# Shaping a nanobody against a putative transcriptional regulator

We start with a nanobody, a single antibody domain with three binding loops, CDR1, CDR2 and CDR3. Its target is a putative transcriptional regulator from Alphaproteobacteria, possibly just one domain of it. How the starting design sits is uncertain, because the model cannot place it on the target with confidence.

Here is the target: MSGMPLIAGCLIGGICGLRSSMGDIQNRLGRNVARLRKAAGMSQETFADHVPIARSYISDIERGARNPTIEVVERLAKALGVNAGTLLD

And here is our starting design: QVQLQESGGGLVQAGGSLRLSCAASGSGFSFILMGWYRQAPGKQRELVAHSTYAGGTDYADSVKGRFTISRDNAKNTVYLQMNSLKPEDTAVYYCNAVAVYSSGDIYEYWGQGTQVTVSS

Predicted structure:
């Protein structure tokens, strides 16, 4: 068992301490935005219009490829009707 | 626990108007989507209109220009103003809402339905 991470991307034992940790919060944000947008029945384009923000920016956020400012996170949250903390958990 | 309470249904002559209301009870959540579906006898339930928290709206083609959805986020209430009613609008109308709790959990809720009957 061991906290012996091999290098990056531990494959054995299910322990993975070196996945892109810099992108972990970006991935959580992206998943939460996508989940809530879909639950509200909105396409990426429709949601982008409501924020407002470019559609490509929404796409980047949802796939975890962008580190938006806190101000942008708050605008996303307001467009969805949730607290910003809900997006970051 | 969330409960949805519809009101405003009834019998009306073709060309008339009705206003449906749906008030949501409960606390600890936000409604990211509220709206209305309808089901006529022998047909599948269909979307009539949705309203997102930010005020975006979406309508079935069959009701565009005749129905208007609105919501009051402070009261967790959604309204459907139905004008120029046709016999084809006869159905049970259901309030629908999607709630997000502070935990991030998402729940969908349905009202019990209110009958709208449009006579020719």
């Amino acid at each position: 068992m061991s906290g012996m991470p091999l290098i990056a991307g531990c494959l054995i034992g299910g322990i993975c301490g070196l996945r892109s940790s810099m992108g972990d919060i970006q991935n959580r944000l992206g998943r939460n935005v996508a989940r809530l947008r879909k639950a509200a029945g909105m396409s990426q384009e429709t949601f982008a219009d409501h924020v407002p923000i470019a559609r490509s920016y929404i796409s980047d956020i949802e796939r975890g490829a962008r580190n938006p400012t806190i101000e942008v996170v708050e605008r996303l949250a307001k467009a969805l009707g949730v607290n910003a903390g809900t997006l970051l958990d | 626990q969330v409960q949805l309470q519809e009101s405003g249904g009834g019998l009306v002559q073709a060309g008339g108007s009705l206003r449906l209301s749906c008030a949501a009870s409960g606390s600890g959540f936000s409604f990211i989507l509220m709206g209305w579906y309808r089901q006529a006898p022998g047909k599948q339930r269909e979307l009539v209109a949705h309203s997102t928290y930010a005020g975006g709206t979406d309508y079935a083609d069959s009701v565009k220009g005749r129905f208007t959805i609105s919501r009051d986020n402070a009261k967790n209430t959604v309204y459907l103003q139905m004008n120029s009613l046709k016999p084809e609008d006869t159905a049970v109308y259901y309030c629908n809402a999607v709630a997000v709790y502070s935990s991030g959990d998402i729940y969908e809720y349905w009202g019990q339905g209110t009958q709208v009957t449009v006579s020719s």

Every structure and outcome we discuss is a computed estimate, not a measurement. Residues are numbered sequentially along each chain, without an antibody numbering scheme. All swaps are in the binder, and each mutant is made from, and compared with, the best design so far.

## S30N

If you make S30N in CDR1, predicted binding stays about where it was. One small polar side chain replaces another, and neither version has a dependable pose from which to read contacts. We keep the starting design.

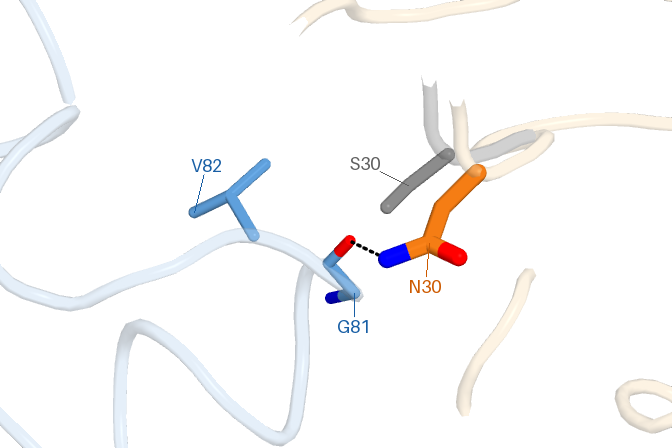
S30N beside target G81 and V82, with the old side chain gray, the new one orange and target residues blue. Dashes in these pictures mark polar contacts in a single prediction; the description keeps to bonds found in a majority of the models.

## T52S

Our calculations indicate that T52S, in CDR2, is roughly neutral toward complex formation. Serine drops threonine's methyl group and keeps its hydroxyl. The placement is still uncertain, and we leave the swap behind.

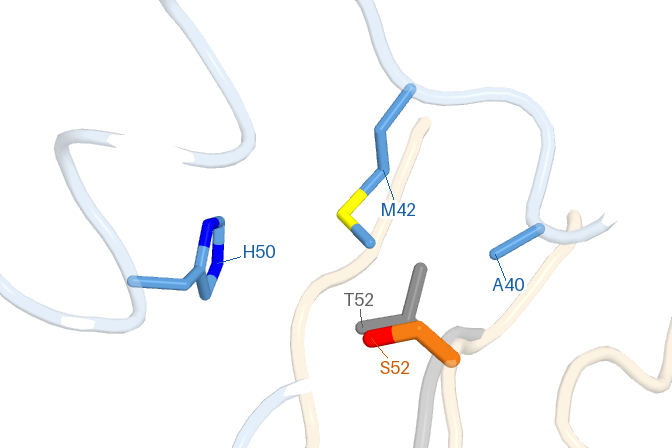
T52S with target A40, M42 and H50.

## I106A

For mutant I106A, in CDR3, predicted affinity falls below that of the best design so far. Alanine offers much less hydrophobic surface, which may be the cost, though we have no trustworthy contacts to check. Isoleucine stays.

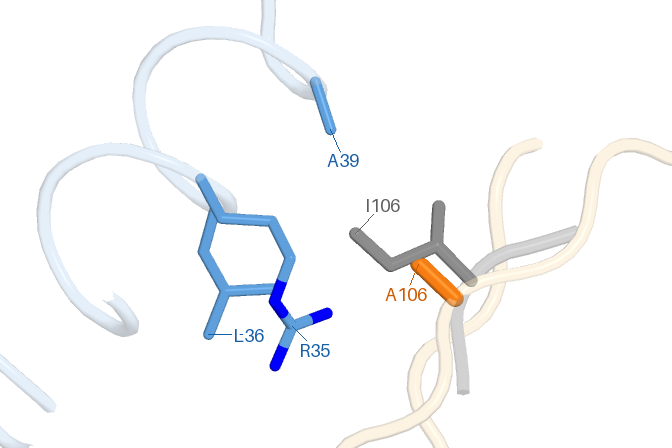
I106A with target R35, L36 and A39.

## Y53G

Following Y53G, the modelled complex is less stable. This swap removes an aromatic ring from CDR2 and makes the backbone more flexible. Without a settled pose we cannot say which matters, and we keep tyrosine.

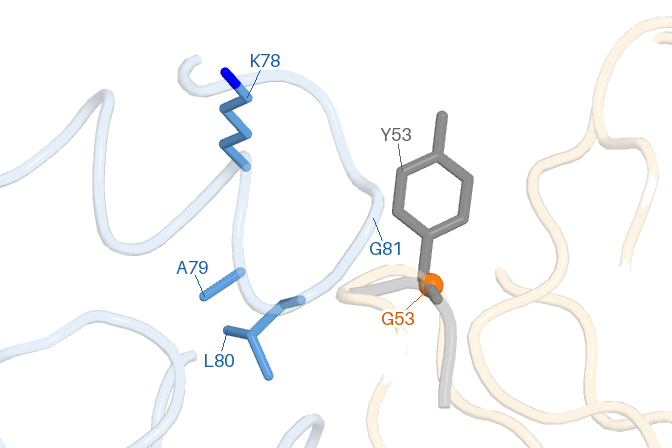
Y53G with target K78, A79, L80 and G81.

## V100M

Make V100M in CDR3, and predicted binding goes down. Methionine is hydrophobic like valine, but longer and more flexible, so perhaps shape counts here. Neither placement is reliable enough to tell us, and valine remains.

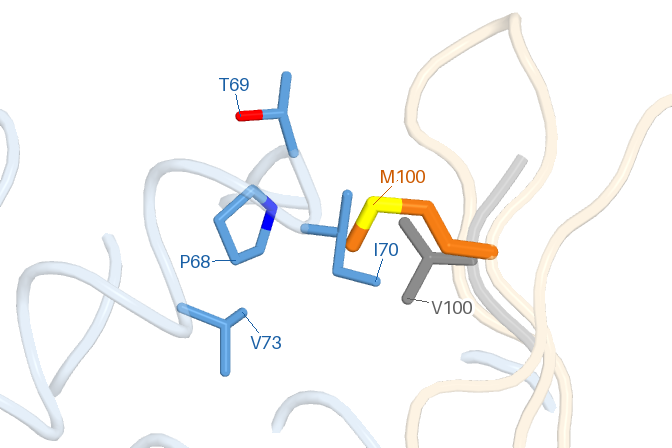
V100M with target P68, T69, I70 and V73, the old binder laid onto the new pose.

## T52G

The calculations suggest that T52G disfavors complex formation. Serine was tolerated here, so losing the hydroxyl or loosening the backbone may be the trouble. That is an inference from chemistry alone, since the pose is unresolved. We keep threonine.

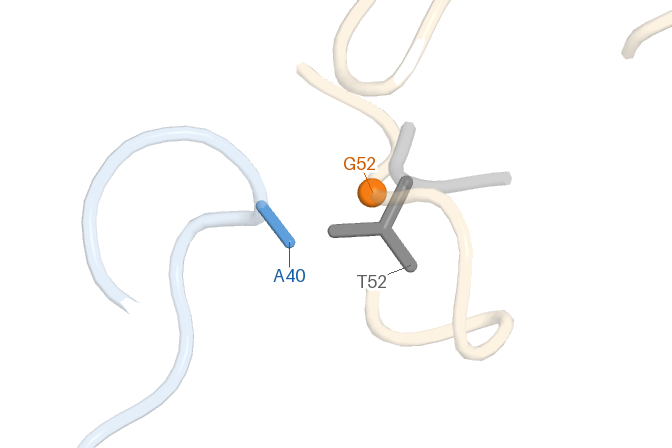
T52G with target A40, the old binder laid onto the new pose.

## F29S, A54G and V100I

With F29S, A54G and V100I together, predicted affinity decreases. CDR1 loses a ring, CDR2 loses a methyl group, and CDR3 gains a little bulk. We have no firm contacts and cannot single out one swap, so we are still on the starting design.

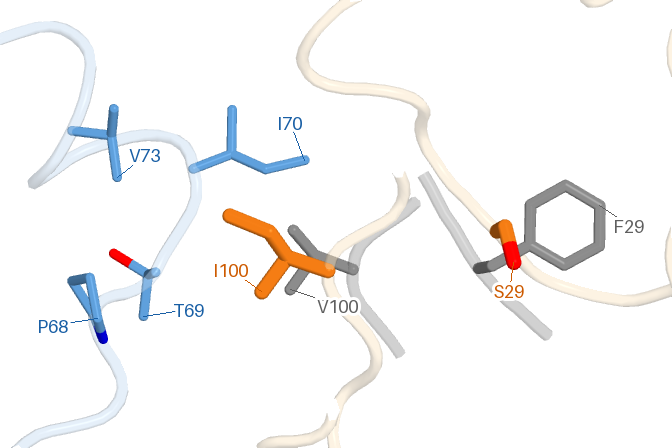
V100I and F29S with target P68, T69, I70 and V73, the old binder laid onto the new pose.

## I32L

After I32L in CDR1, the computed complex is about equally stable. The two side chains have the same size and similar hydrophobicity, differing in where they branch. The binder's placement remains unclear, and isoleucine stays.

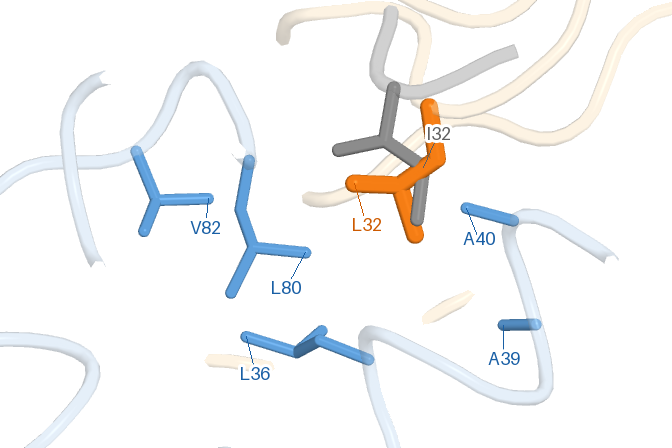
I32L with target L36, A39, A40, L80 and V82.

## G56A

If you make G56A in CDR2, predicted binding goes up. With glycine the pose was uncertain; with alanine we get a confident one, in which A56 rests against H50 on a target helix. The added methyl group plausibly supplies a small packing surface, and it may also restrain the loop. This mutant becomes the best design so far.

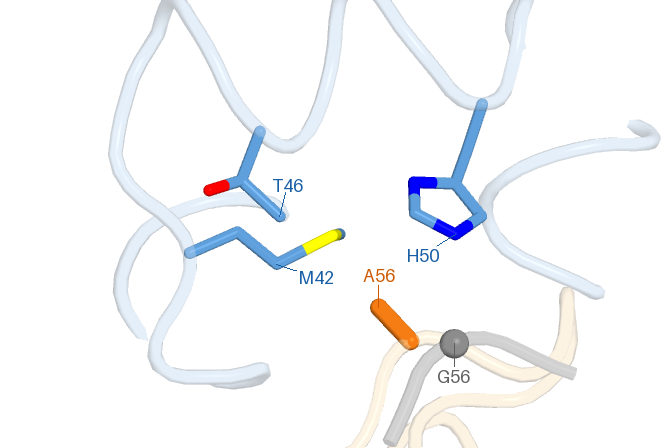
G56A with target M42, T46 and H50.

## T52V, Y53L and S102H

Our calculations indicate that combining T52V, Y53L and S102H strongly disfavors complex formation. Beforehand, binder T52 lies against target M42, binder Y53 covers target L80 and G81, and binder S102 just grazes target T86. Afterward, the model can no longer place the binder reliably. We have removed a hydroxyl, replaced an aromatic ring and enlarged a CDR3 residue all at once, so this mutant cannot apportion the loss. We carry none of them forward.

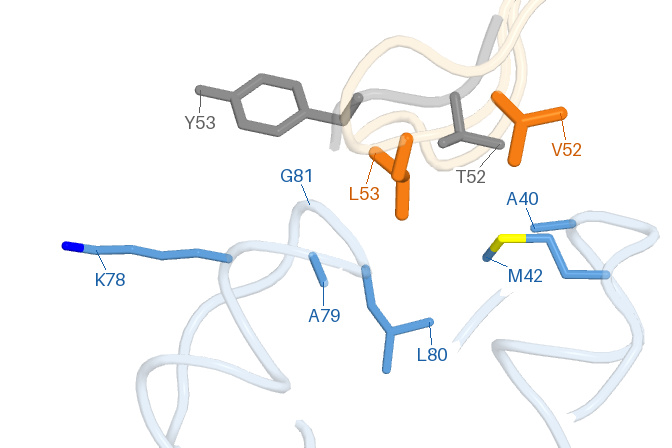
Y53L and T52V with target A40, M42, K78, A79, L80 and G81.

## A54M

For mutant A54M, in CDR2, computed affinity drops relative to the best design so far. Alanine sits against the target's helical residues H50 and A79. Methionine keeps those neighbors and also reaches target K78, so the added contact does not explain the decline. Perhaps a long, flexible side chain costs more to fit here than it returns. Alanine stays.

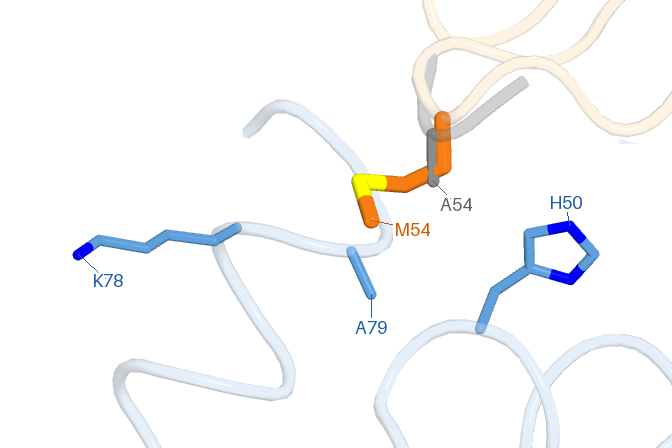
A54M with target H50, K78 and A79.

## S30N, L33K and T52S

Following S30N, L33K and T52S, the predicted complex is more stable. Binder N30 keeps serine's hydrogen bond to the backbone of target G81 and now packs against that residue too. Binder K33 touches target A40 as leucine did, presumably through the hydrocarbon part of its side chain, and binder S52 stays against target M42. Nearby, the binder's own H50 gains contact with target G41, and its A56 with target M42, suggesting a closer fit around that target loop.

It is tempting to credit lysine, since the other two swaps were each neutral earlier. But those mutants lacked A56 and a settled pose, and L33K has not been tested alone. We carry all three forward together.

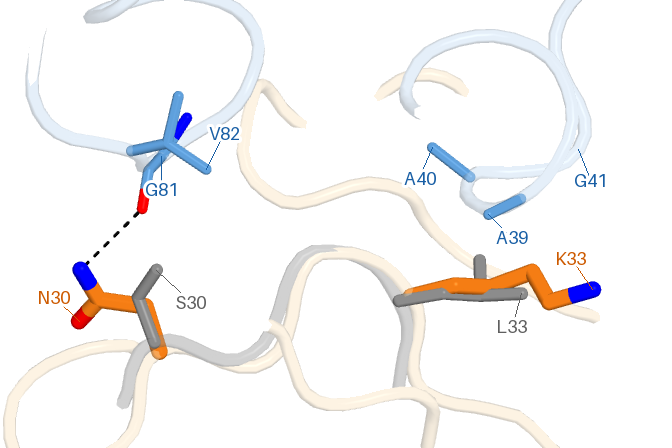
L33K and S30N with target A39, A40, G41, G81 and V82.

## S102G

Make S102G in CDR3, and binding is expected to go up. Serine only brushes target T86, while glycine brushes target T86 and D89. Binder I106 actually loses its packing against target R35, so the contacts hardly account for the gain. Glycine can adopt backbone angles that other residues find costly, which may suit this loop. It joins the best design so far.

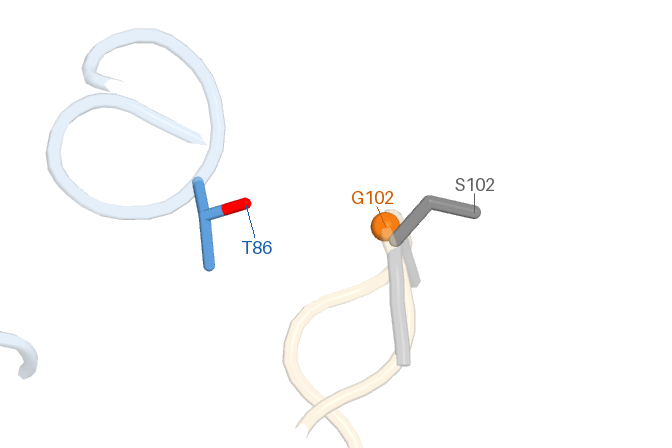
S102G with target T86.

## G102Y

The calculations suggest that G102Y disfavors complex formation. Where glycine made only glancing contacts, tyrosine lies against target N83 and forms a backbone hydrogen bond to target T86. Those additions do not explain a loss; giving up glycine's freedom for a bulky ring may outweigh them. We keep glycine.

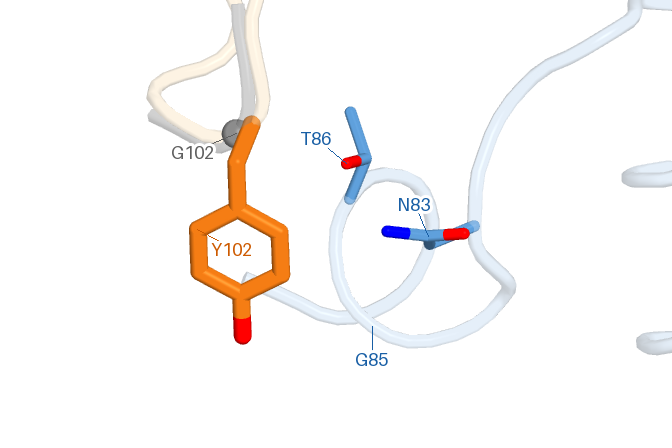
G102Y with target N83, G85 and T86.

## Y53W

For mutant Y53W, predicted affinity roughly matches the best design so far. Both rings lie on target L80 and G81, where a helix gives way to a loop. Because G81 has no side chain, a flat ring can approach the backbone closely. That would fit both the tolerance for tryptophan and the earlier decline with glycine. The larger ring brings no clear benefit, so tyrosine stays.

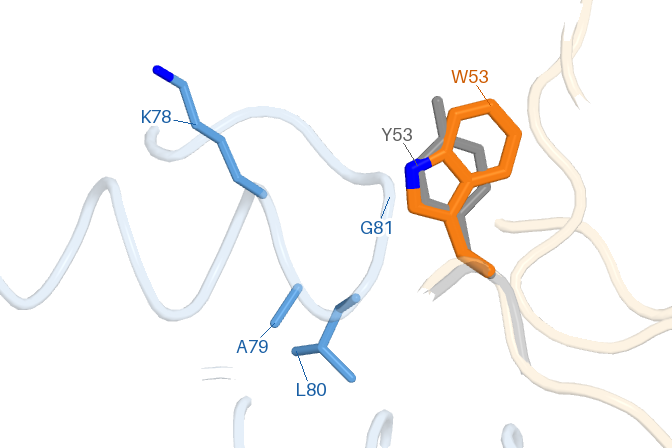
Y53W with target K78, A79, L80 and G81.

## G102K

After G102K, the modelled complex is less stable. Glycine skims target T86 and D89, whereas lysine skims target N83 and T86. Its positive charge forms no salt bridge with the target's acidic D89, so we seem to surrender backbone freedom for little return. Glycine remains.

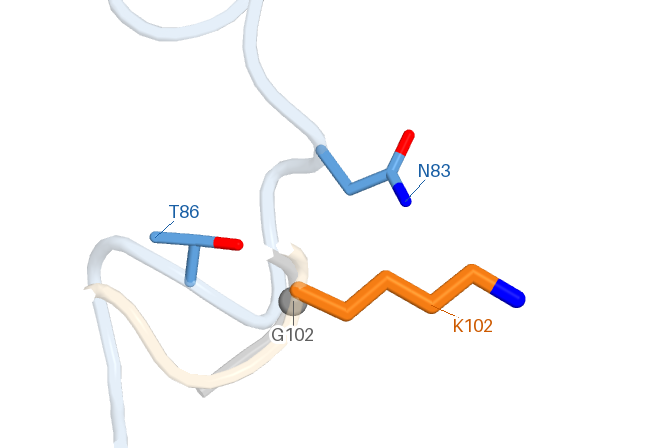
G102K with target N83 and T86.

## Y101T

If you make Y101T in CDR3, predicted binding goes up. Both side chains make only marginal contact with target T86, and the changes appear elsewhere. Binder G102 gains a backbone hydrogen bond to target T86, and binder I106 recovers its packing on target R35. In CDR1, N30 loses its hydrogen bond to the backbone of target G81 but settles against target V82. Removing a large ring that did little at the interface may let the loops seat better. This is now the best design so far.

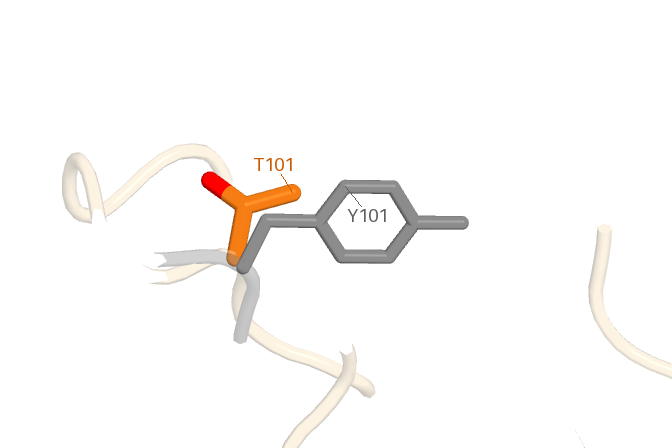
Y101T, with no target residue close enough to be drawn.

## S52V

Our calculations indicate that S52V strongly disfavors complex formation. Serine lies against target M42; valine touches both M42 and target A40, while binder A56 loses its contact with M42. A branched side chain may be nudging CDR2 out of place. Yet threonine is about valine's size and was tolerated in earlier designs, so bulk is unlikely to be the whole story. Serine and threonine share a hydroxyl that valine and glycine lack, although we see no hydrogen bond from it to the target. Serine stays.

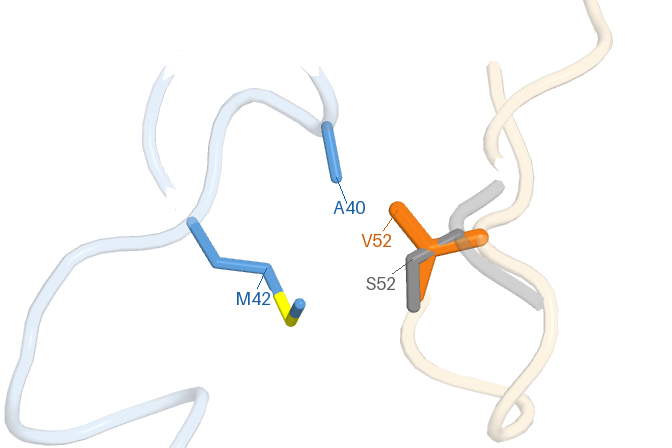
S52V with target A40 and M42.

## G102N, S103L and G104A

With G102N, S103L and G104A in CDR3, predicted affinity is about level with the best design so far. Binder N102 keeps the backbone hydrogen bond to target T86 and adds a hydrogen bond to target N83. Binder S103 grazed target T86 and D89, and leucine grazes only D89. Binder A104 preserves glycine's backbone hydrogen bond to target R35. Elsewhere, binder I32 meets target L36, and binder V98 meets target A39.

These gains may offset the loss of two flexible glycines, but we cannot separate the swaps. Glycine at binder position 102 is evidently replaceable in this combination. With no clear improvement, we adopt none of the three.

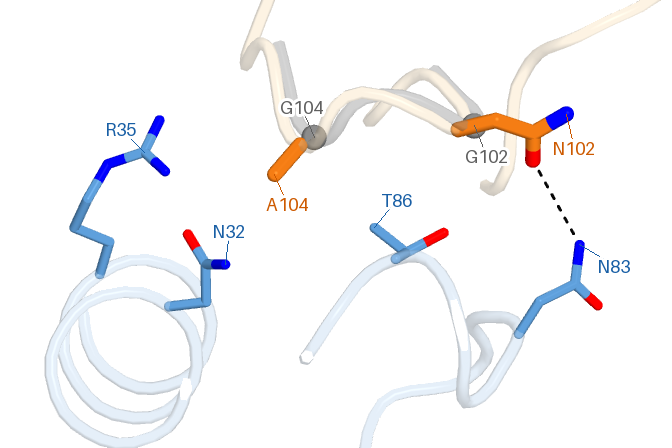
G104A and G102N with target N32, R35, N83 and T86.

## What this target wants from a binder

The best design overall carries S30N, L33K, T52S, G56A, Y101T and S102G. It is predicted to bind far better than the starting design, and its interface is modelled with confidence.

Here is its sequence: QVQLQESGGGLVQAGGSLRLSCAASGSGFNFIKMGWYRQAPGKQRELVAHSSYAGATDYADSVKGRFTISRDNAKNTVYLQMNSLKPEDTAVYYCNAVAVTGSGDIYEYWGQGTQVTVSS

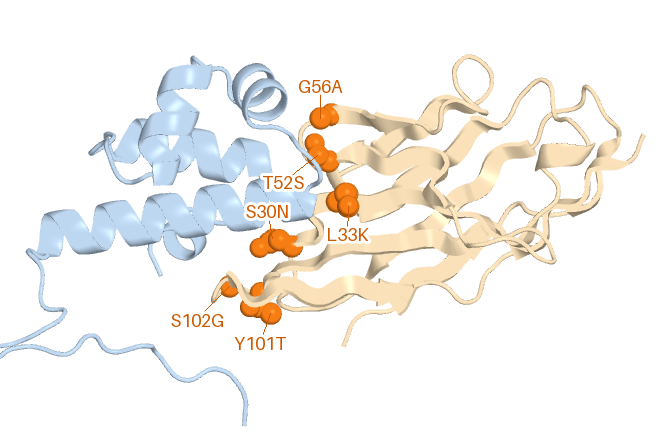
The whole final complex, with the target pale blue, the binder pale orange and the side chains that differ from the start as orange spheres.

The predictions favor hydrophobic packing along the target helix bearing R35, L36, A39 and A40. Binder I106 covers target R35, L36 and A39, binder V100 meets target L36 and V82, and binder I32 meets target A39 and A40. Medium-sized, branched side chains appear to suit these positions. Binder N30 and K33 complete the patch against target V82 and A40 respectively, though their individual value is unresolved.

In CDR2, the predictions favor an aromatic ring among small residues. Tyrosine or tryptophan at position 53 covers target L80 and G81. Binder A54 fits against target H50 and A79, and binder A56 against target M42 and H50. Position 52, beside target M42, appears to prefer a small side chain with a hydroxyl.

In CDR3, the hydrogen bonds come from the backbone, with binder G102 reaching target T86 and binder G104 reaching target R35. The modelled preference is for threonine over tyrosine at 101, and for glycine among the single swaps at 102.

The predictions argue against valine or glycine at binder position 52, glycine at 53, methionine at 54 or 100, tyrosine or lysine at 102, and alanine at 106. Several bulkier side chains reach more of the target yet fare worse, so on this surface the calculations favor a side chain that fits its site over one that simply touches more.